Substitutions in a minibinder against an IS30 family transposase

The target is a bacterial IS30 family transposase.

Target sequence: MSQIHCIRKRKPGQHLKLADRKTLEYLYNQNLKRSKKEKLTQKELAKQLGWSEATLSRELRRGLVKQKSSDLTTYETYSSYVAQSNIQQNWERKGLELKIGNDHKLCSEIERLLLGEEMPSINRLRYSPEAIVMHFEKNGWPTATRICARTIYNYVEQEVFLNVTRKDLPRKGARKKRRYRRIEKRLSPPDKKRIEHRPEASELRKERGHWEMDCIESIKSDYTCLLTLVDRYSRECLIFKLRRQSQESVLRKINGLERKMGRKSFREKFKSITVDNGSEFLDWKNMEQSVLSKGKRTEIYYARAYSSWERGSNENLNGFIRYFIPKGTKLKSISAIEIKQLEEFINKYPRKILGGCSAENFHQAAA

Starting binder sequence: MSEEELYEREKRELRRLARRAKRRVRERVRREGGSPSALAFYRRAMWIIDMSVKAFFSPHLDLEEVEEVFEKLL

Structure prediction before any mutation:
């Protein structure tokens, strides 16, 4: 087996997975077969694996199994199965002391949601402990056992879950988009298009159809951006990948939405849209004009420069998106299908501000 | 030609592209005799085709982008 030149070091706090144990199984047991001159020390083996010596030592204690040679001498091999089984057994003993007990079904469901769905180019689609509890409260708990979000945090810290560590917990997104933009050659909007003239229903968040729209920029070398729209009432979001942060790209995407929906449905869904004075949003007339008929399809309003609080719904959404797409990520590398999947995940995500409902389910009638 | 007529034409072309892509996926899997790697490719490719059709209607992709995805896949 050739030497691996590009083994990535494990980050501190990251626990071993079955694949890691299988790799150790191969390397350790092959090392037993090496001649005395060629045999690696534990330090050298840890270096080859990209692990700390302490991590390797602890793992060997979990999985070493005594064997006998044909001459009746004893030696030890590492078994990934034995190591995995001993972790499982230790977890079950801890469960007898915990509120969750030996409720493996509930633990499994919590672990699945904390781990989340793996994505090719973005972070895993994880639930926070708070979101898990809200999800269970709205959709039914898997079992009769009940625990709160703090208990889930404590269980992760205590390593109650087999495959979840502290590093797998969702964190707040990266630093929010800069609040200050230099806006050159910006159009001064007519007074009637200023945010002060936005419908009262939008200002008070009383009904669907009043949106905030923004762009999330990529790294400096990449012209790609994400166009985000969020409904001020329901927090429903739309997230689109644009090849360039430009008036043409924004307009093309809005036009595409109208073509799909028809003008009547578009106008009902997008009664108003609030934007900043960014250069990509300056063509308010064409954004308002239907492409399917004569007349307007929406009303555009402009927040004041440097007044990001006037569009607080976008600030919250963009922060949430950054958990999955950290600052510094090249947006061009993320497929449009992944963006659609993220949009769907966010719209189904239980939101505290919505009383535990997802945006998709907000407005469900009380029974 | 109206925007509505253009959109209806695009929808018909989308359906044709998806059928063709699915046929090409099935043909490739047949040539590989149903091996584990062929079945994994089948599942992934069919999912990508279906998701691309949905993404046209959502509309995360336009027709040109769907075509590009199918050509890259196959």
């Amino acid at each position: 087996m050739s030497q691996i030149h590009c083994i990535r070091k494990r980050k501190p706090g990251q626990h071993l997975k079955l694949a890691d144990r299988k790799t150790l199984e191969y390397l350790y047991n092959q090392n037993l077969k090496r001649s005395k001159k060629e045999k690696l020390t534990q330090k050298e083996l840890a270096k080859q694996l990209g692990w700390s010596e302490a991590t390797l030592s602890r793992e060997l204690r979990r999985g070493l199994v005594k064997q006998k040679s044909s001459d009746l001498t004893t030696y030890e091999t590492y078994s990934s199965y034995v190591a995995q089984s001993n972790i499982q057994q230790n977890w079950e003993r801890k469960g007898l002391e915990l509120k969750i007990g030996n409720d493996h079904k509930l633990c499994s469901e919590i672990e699945r949601l904390l781990l989340g769905e793996e994505m090719p180019s973005i972070n895993r689609l994880r639930y926070s402990p708070e979101a898990i509890v809200m999800h269970f409260e709205k959709n039914g708990w898997p079992t009769a056992t009940r625990i709160c979000a703090r208990t889930i945090y404590n269980y992760v810290e205590q390593e109650v879950f087999l495959n979840v560590t502290r590093k797998d917990l969702p964190r707040k997104g990266a630093r929010k988009k800069r609040r200050y933009r230099r806006i050159e050659k910006r159009l001064s909007p007519p007074d009637k298009k200023r945010i002060e003239h936005r419908p009262e229903a939008s200002e008070l968040r009383k009904e669907r159809g009043h949106w905030e729209m923004d762009c999330i920029e990529s790294i400096k070398s990449d012209y790609t951006c994400l166009l985000t729209l969020v409904d001020r009432y329901s927090r429903e979001c739309l997230i689109f990948k644009l090849r360039r942060q430009s008036q043409e790209s924004v307009l093309r995407k809005i036009n595409g939405l109208e073509r799909k929906m028809g003008r009547k449905s578009f106008r009902e869904k997008f009664k108003s849209i609030t934007v900043d004075n960014g250069s990509e949003f300056l063509d308010w007339k064409n954004m308002e004009q239907s492409v399917l008929s004569k007349g307007k399809r929406t009303e555009i309003y402009y927040a004041r420069a440097y007044s990001s609080w006037e569009r607080g719904s976008n600030e919250n959404l963009n922060g949430f998106i950054r958990y999955f797409i950290p600052k510094g990520t090249k947006l061009k590398s993320i497929s449009a299908i992944e963006i659609k999947q993220l949009e769907e995940f966010i719209n189904k995500y239980p939101r505290k501000i919505l009383g535990g409902c997802s945006a998709e389910n907000f407005h469900q009638a009380a029974a | 030609m109206s925007e509505e007529e253009l959109y209806e034409r695009e929808k018909r072309e989308l359906r044709r592209l998806a059928r063709r892509a699915k046929r090409r996926v099935r043909e490739r899997v047949r040539r590989e005799g149903g091996s584990p790697s062929a079945l994994a490719f089948y599942r992934r490719a069919m999912w990508i085709i279906d998701m691309s059709v949905k993404a046209f209607f959502s509309p995360h992709l336009d027709l040109e982008e769907v075509e590009e995805v199918f050509e890259k896949l196959l």

Every structure and every effect on binding described here comes from computation rather than experiment.

1. Problem: The candidate changes binder valine 29 to alanine and methionine 51 to glutamine. Val29, in helix 1, has no stable target contact; Met51, in helix 2, rests against target Ile337 and Lys340. How does it fare? Solution: Predicted affinity falls sharply, and the starting design remains the incumbent. The model cannot place the candidate reliably. Alanine might weaken the binder's own fold, but the two effects cannot be separated.

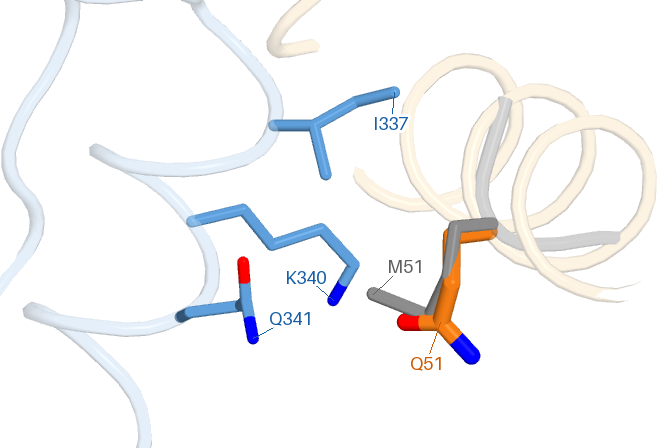
Methionine 51 to glutamine beside target Ile337, Lys340 and Gln341, with the old side chain gray, the new orange and target residues blue. Here and below, any dashes link polar atoms that lie close in one sampled model; the text follows the consensus of the predictions, so the two can differ.

2. Problem: Binder Glu10, in helix 1, forms a salt bridge with target Arg259. Loop residue His60 hydrogen-bonds to the target's Ile239 backbone and Glu343 while touching Phe240 and Lys340. What follows from changing glutamate 10 to glutamine and histidine 60 to tryptophan? Solution: The candidate is predicted to bind far worse. No dependable complex emerges. Glutamine removes a charge, and tryptophan may be too large for histidine's site.

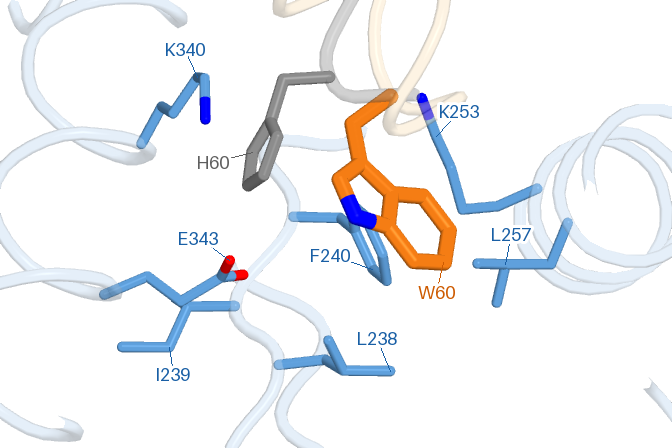
Histidine 60 to tryptophan, with target Ile239, Phe240, Lys340 and Glu343.

3. Problem: In the binder's loop, Pro59 contacts target Phe240 and Leu257 and makes a backbone hydrogen bond to Lys253. Binder Glu68, in helix 3, pairs with target Arg243. What about proline 59 to tryptophan with glutamate 68 to tryptophan? Solution: Predicted binding is reduced. Trp59 keeps the hydrogen bond and lies against target Lys253, Gly256 and Leu257, while Trp68 finds no lasting partner. The lost salt bridge or the added loop bulk could be responsible.

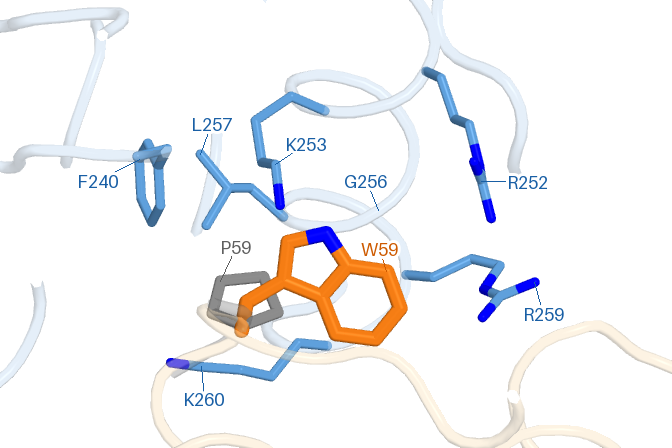
Proline 59 to tryptophan, with target Phe240, Lys253, Gly256 and Leu257.

4. Problem: Binder helix 1 takes glutamate 3 to glutamine and glutamate 10 to isoleucine. Both glutamates form salt bridges with target Arg259, and Glu3 also touches target Leu292. What is the effect? Solution: The pair is computed to be unfavorable. The binder sits differently, and neither new residue holds a target contact. Removing both negative charges probably weakens its attraction to the arginine.

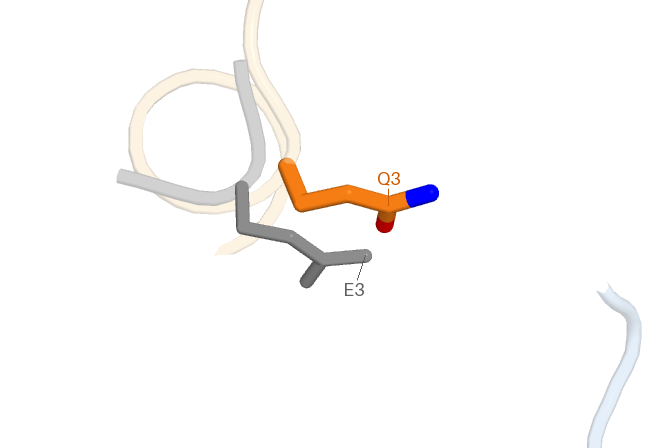
Glutamate 3 to glutamine, with no target residue near enough to draw.

5. Problem: Binder Ser58, in helix 2, leans on target Lys340, and Glu65, in helix 3, pairs with target Arg243. How do serine 58 to glycine and glutamate 65 to tyrosine fare? Solution: Predicted affinity falls. The binder relocates, with Gly58 grazing target His15 and Tyr65 against target Gln88. Tyrosine cannot replace the salt bridge, and glycine may loosen the helix end.

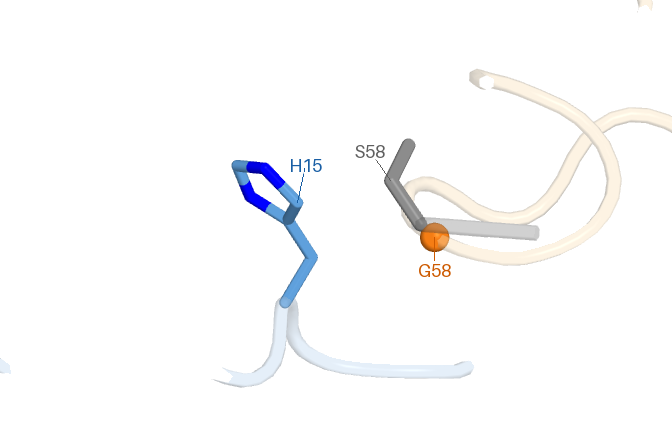
Serine 58 to glycine, with target His15.

6. Problem: Binder helix 2 receives isoleucine 48 to tyrosine and serine 58 to glutamine. Ile48 only brushes target Ile337, while Ser58 meets target Lys340. What does the model predict? Solution: This candidate is far less likely to bind, by the model. It has no trustworthy placement, so contacts cannot explain the result, though either larger side chain might cause crowding.

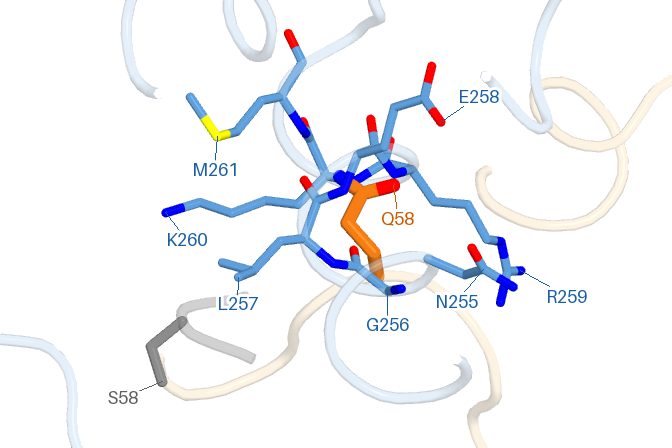
Serine 58 to glutamine, with target Leu257, Arg259 and Lys260.

7. Problem: The binder's loop takes histidine 60 to asparagine and aspartate 62 to lysine. His60 engages target Ile239, Phe240, Lys340 and Glu343; Asp62 just reaches target Arg252. What happens? Solution: The candidate is predicted to bind worse. It moves to another surface, where Lys62 rests on target His15 and Asn60 skims target residues including Leu16 and Arg58. Asparagine may not span histidine's partners, and lysine may be repelled near target Arg252.

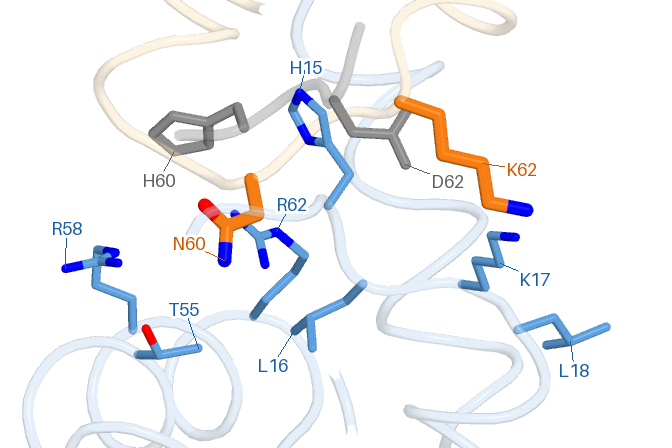
Histidine 60 to asparagine and aspartate 62 to lysine, with target His15, Leu16, Arg58 and Arg62.

8. Problem: Binder Met51 lies against target Ile337 and Lys340, and loop residue Leu61 against target Ala336. What comes of methionine 51 to leucine with leucine 61 to tyrosine? Solution: Predicted binding is greatly reduced. The model settles on no reliable arrangement. Branched leucine may fit less well than a flexible chain at 51, or tyrosine may overfill the space at 61.

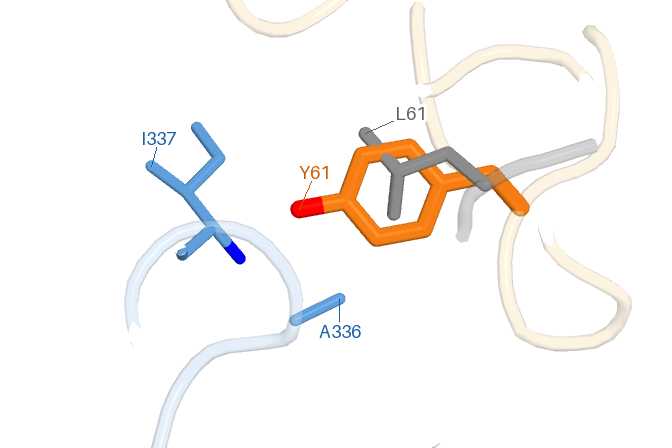
Leucine 61 to tyrosine, with target Ala336 and Ile337.

9. Problem: The binder substitutions are phenylalanine 57 to glutamine and histidine 60 to methionine. Phe57, in helix 2, makes a backbone hydrogen bond to target Lys260, and His60 links target Ile239 and Glu343. How does the candidate compare? Solution: It is computed to be strongly unfavorable. Its position on the target is uncertain. Methionine cannot reproduce histidine's side-chain hydrogen bonds, a plausible cause, although losing the ring at 57 may also matter.

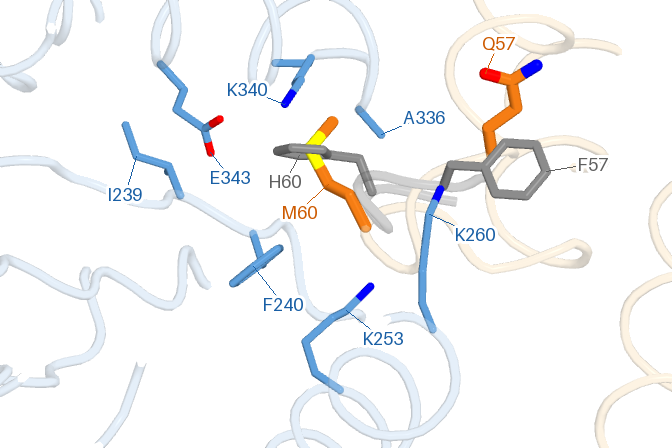
Histidine 60 to methionine and phenylalanine 57 to glutamine, with target Ile239, Phe240, Lys260 and Glu343.

10. Problem: Binder Trp47, in helix 2, covers target Ile337 and Gln341, while His60 occupies its hydrogen-bonding site beside target Phe240. What results from tryptophan 47 to serine and histidine 60 to isoleucine? Solution: Predicted affinity falls steeply. No convincing complex is found. Serine gives up a broad nonpolar surface and isoleucine has no polar side-chain atoms, so both patches may suffer.

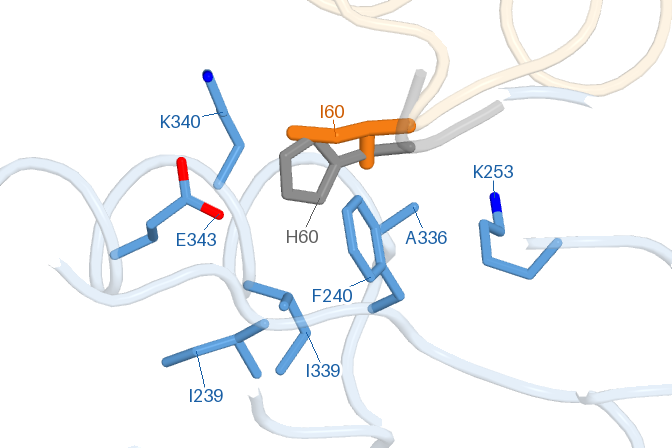
Histidine 60 to isoleucine, with target Ile239, Phe240, Lys340 and Glu343.

11. Problem: The binder takes glutamate 3 to aspartate and serine 52 to alanine. Glu3 contacts target Arg259 and Leu292; Ser52, in helix 2, grazes target Ile337. What is the outcome? Solution: Predicted binding is reduced. Ala52 keeps the light contact. Asp3 retains the salt bridge but no longer rests on target Leu292, and binder Glu10 loses its bridge to target Arg259. Aspartate's shorter reach may be the cause.

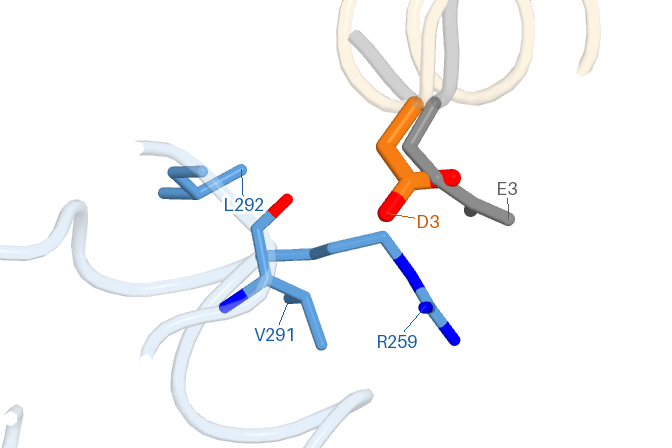
Glutamate 3 to aspartate, with target Arg259, Val291 and Leu292.

12. Problem: Binder Phe57 and Pro59 make backbone hydrogen bonds to target Lys260 and Lys253, respectively, and Pro59 also touches target Phe240 and Leu257. How do phenylalanine 57 to tyrosine and proline 59 to glycine fare? Solution: The candidate is predicted to bind far better and becomes the incumbent. Gly59 keeps only the hydrogen bond, Tyr57 merely brushes target Lys260, and binder Glu10 loses its salt bridge. These contacts do not explain the gain. Glycine might let the loop settle more comfortably, but neither substitution is tested alone.

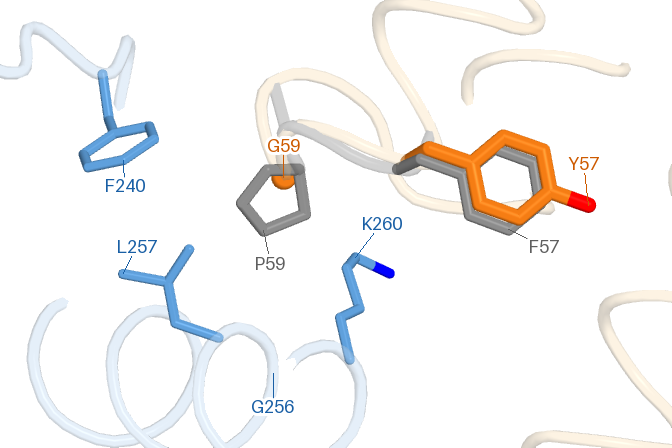
Proline 59 to glycine and phenylalanine 57 to tyrosine, with target Phe240, Gly256, Leu257 and Lys260.

13. Problem: The new incumbent receives glutamate 3 to aspartate and histidine 60 to isoleucine. Glu3 still meets target Arg259 and Leu292, and His60 still bonds to target Ile239 and Glu343. What follows? Solution: By the model, this candidate is much less likely to bind. It cannot be placed with confidence. Both substitutions appear in earlier unfavorable pairs, and the loss of histidine's hydrogen bonds is again a likely contributor.

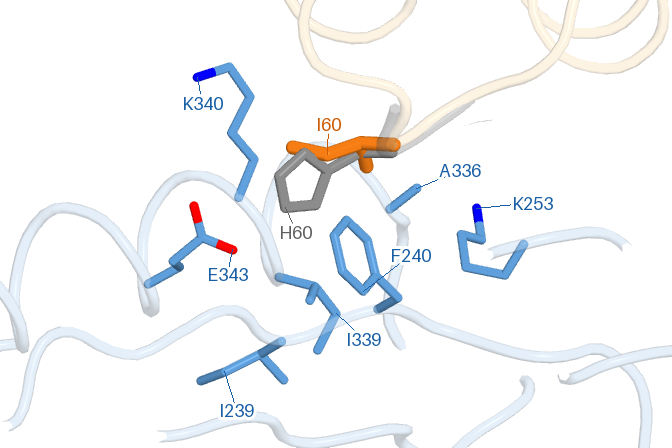
Histidine 60 to isoleucine, with target Ile239, Phe240, Lys253 and Glu343.

14. Problem: In the incumbent's helix 2, Met51 rests on target Ile337 and Ala55 only just reaches target Lys340. What about methionine 51 to glutamine with alanine 55 to isoleucine? Solution: Predicted affinity rises, and both substitutions are carried forward. Gln51 keeps the contact, while Ile55 nestles against target Ala336, Ile337 and Lys340. Binder Leu61 gains a backbone hydrogen bond to target Lys260, and binder Ser58 no longer leans on target Lys340. Isoleucine plausibly fills nonpolar space, though its effect is not isolated. Gln51 is tolerated here, so candidate 1 may reflect its Ala29 or the different background.

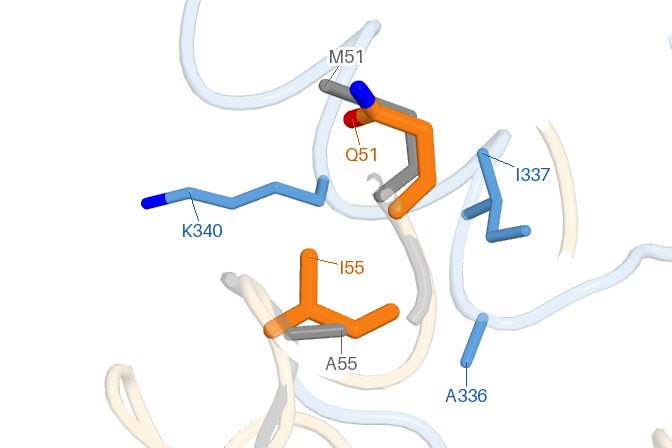
Alanine 55 to isoleucine and methionine 51 to glutamine, with target Ala336, Ile337 and Lys340.

15. Problem: Binder Phe56, in helix 2, lies along target Lys260 and makes a backbone hydrogen bond to it; binder Glu68 pairs with target Arg243. What is the effect of phenylalanine 56 to leucine and glutamate 68 to tyrosine? Solution: Predicted binding is sharply reduced, so the incumbent stays. The model offers no reliable complex. Tyrosine lacks the charge for a salt bridge, and leucine may cover the lysine's hydrocarbon stem less well.

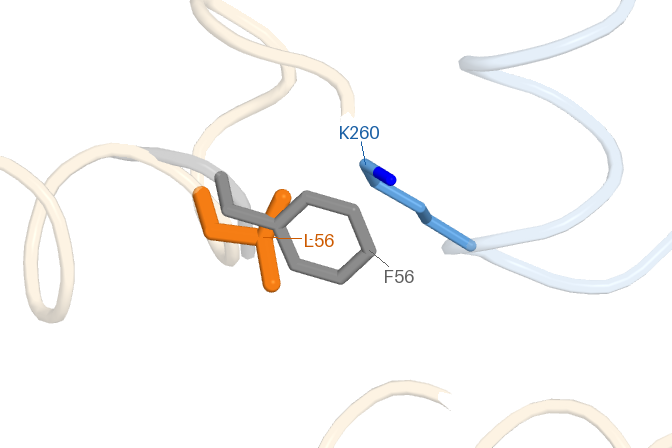
Phenylalanine 56 to leucine, with target Lys260.

The best design overall is candidate 14, which is predicted to bind far better than the start. It carries methionine 51 to glutamine, alanine 55 to isoleucine, phenylalanine 57 to tyrosine and proline 59 to glycine.

Final binder sequence: MSEEELYEREKRELRRLARRAKRRVRERVRREGGSPSALAFYRRAMWIIDQSVKIFYSGHLDLEEVEEVFEKLL

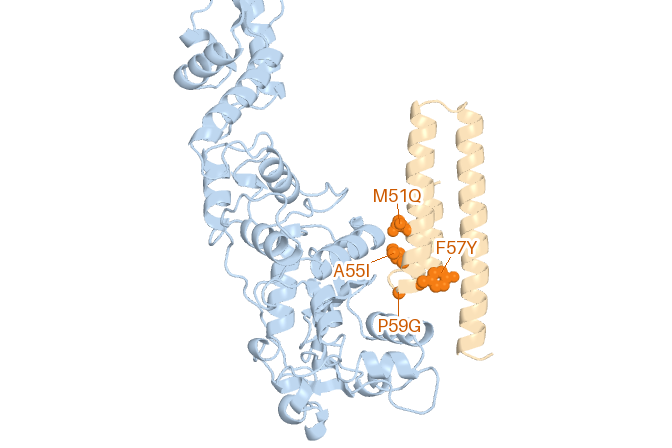
The whole final complex, with the target pale blue, the binder pale orange and side chains that differ from the start as orange spheres.

The predictions favor acidic side chains facing the target's arginines: binder Glu3 at target Arg259, and binder Glu65 and Glu68 at target Arg243. The salt bridge from binder Glu10 appears dispensable. Around target Ala336, Ile337 and Lys340, they favor mostly nonpolar packing, supplied by binder Trp47, Gln51, Ile55 and Leu61. Near target Lys260, the favored binder has aromatic Phe56 and Tyr57. Its loop pairs a small Gly59, bonded to target Lys253, with His60, whose polar ring links the target's Ile239 backbone and Glu343.

Because substitutions always come in pairs, each preference is an inference. With that caution, the predictions argue against replacing binder His60, removing the charge at 3, 65 or 68, shortening Glu3, shrinking Trp47 or Phe56, replacing Ser58 with glycine or glutamine, and placing bulky aromatics at 59 or 61.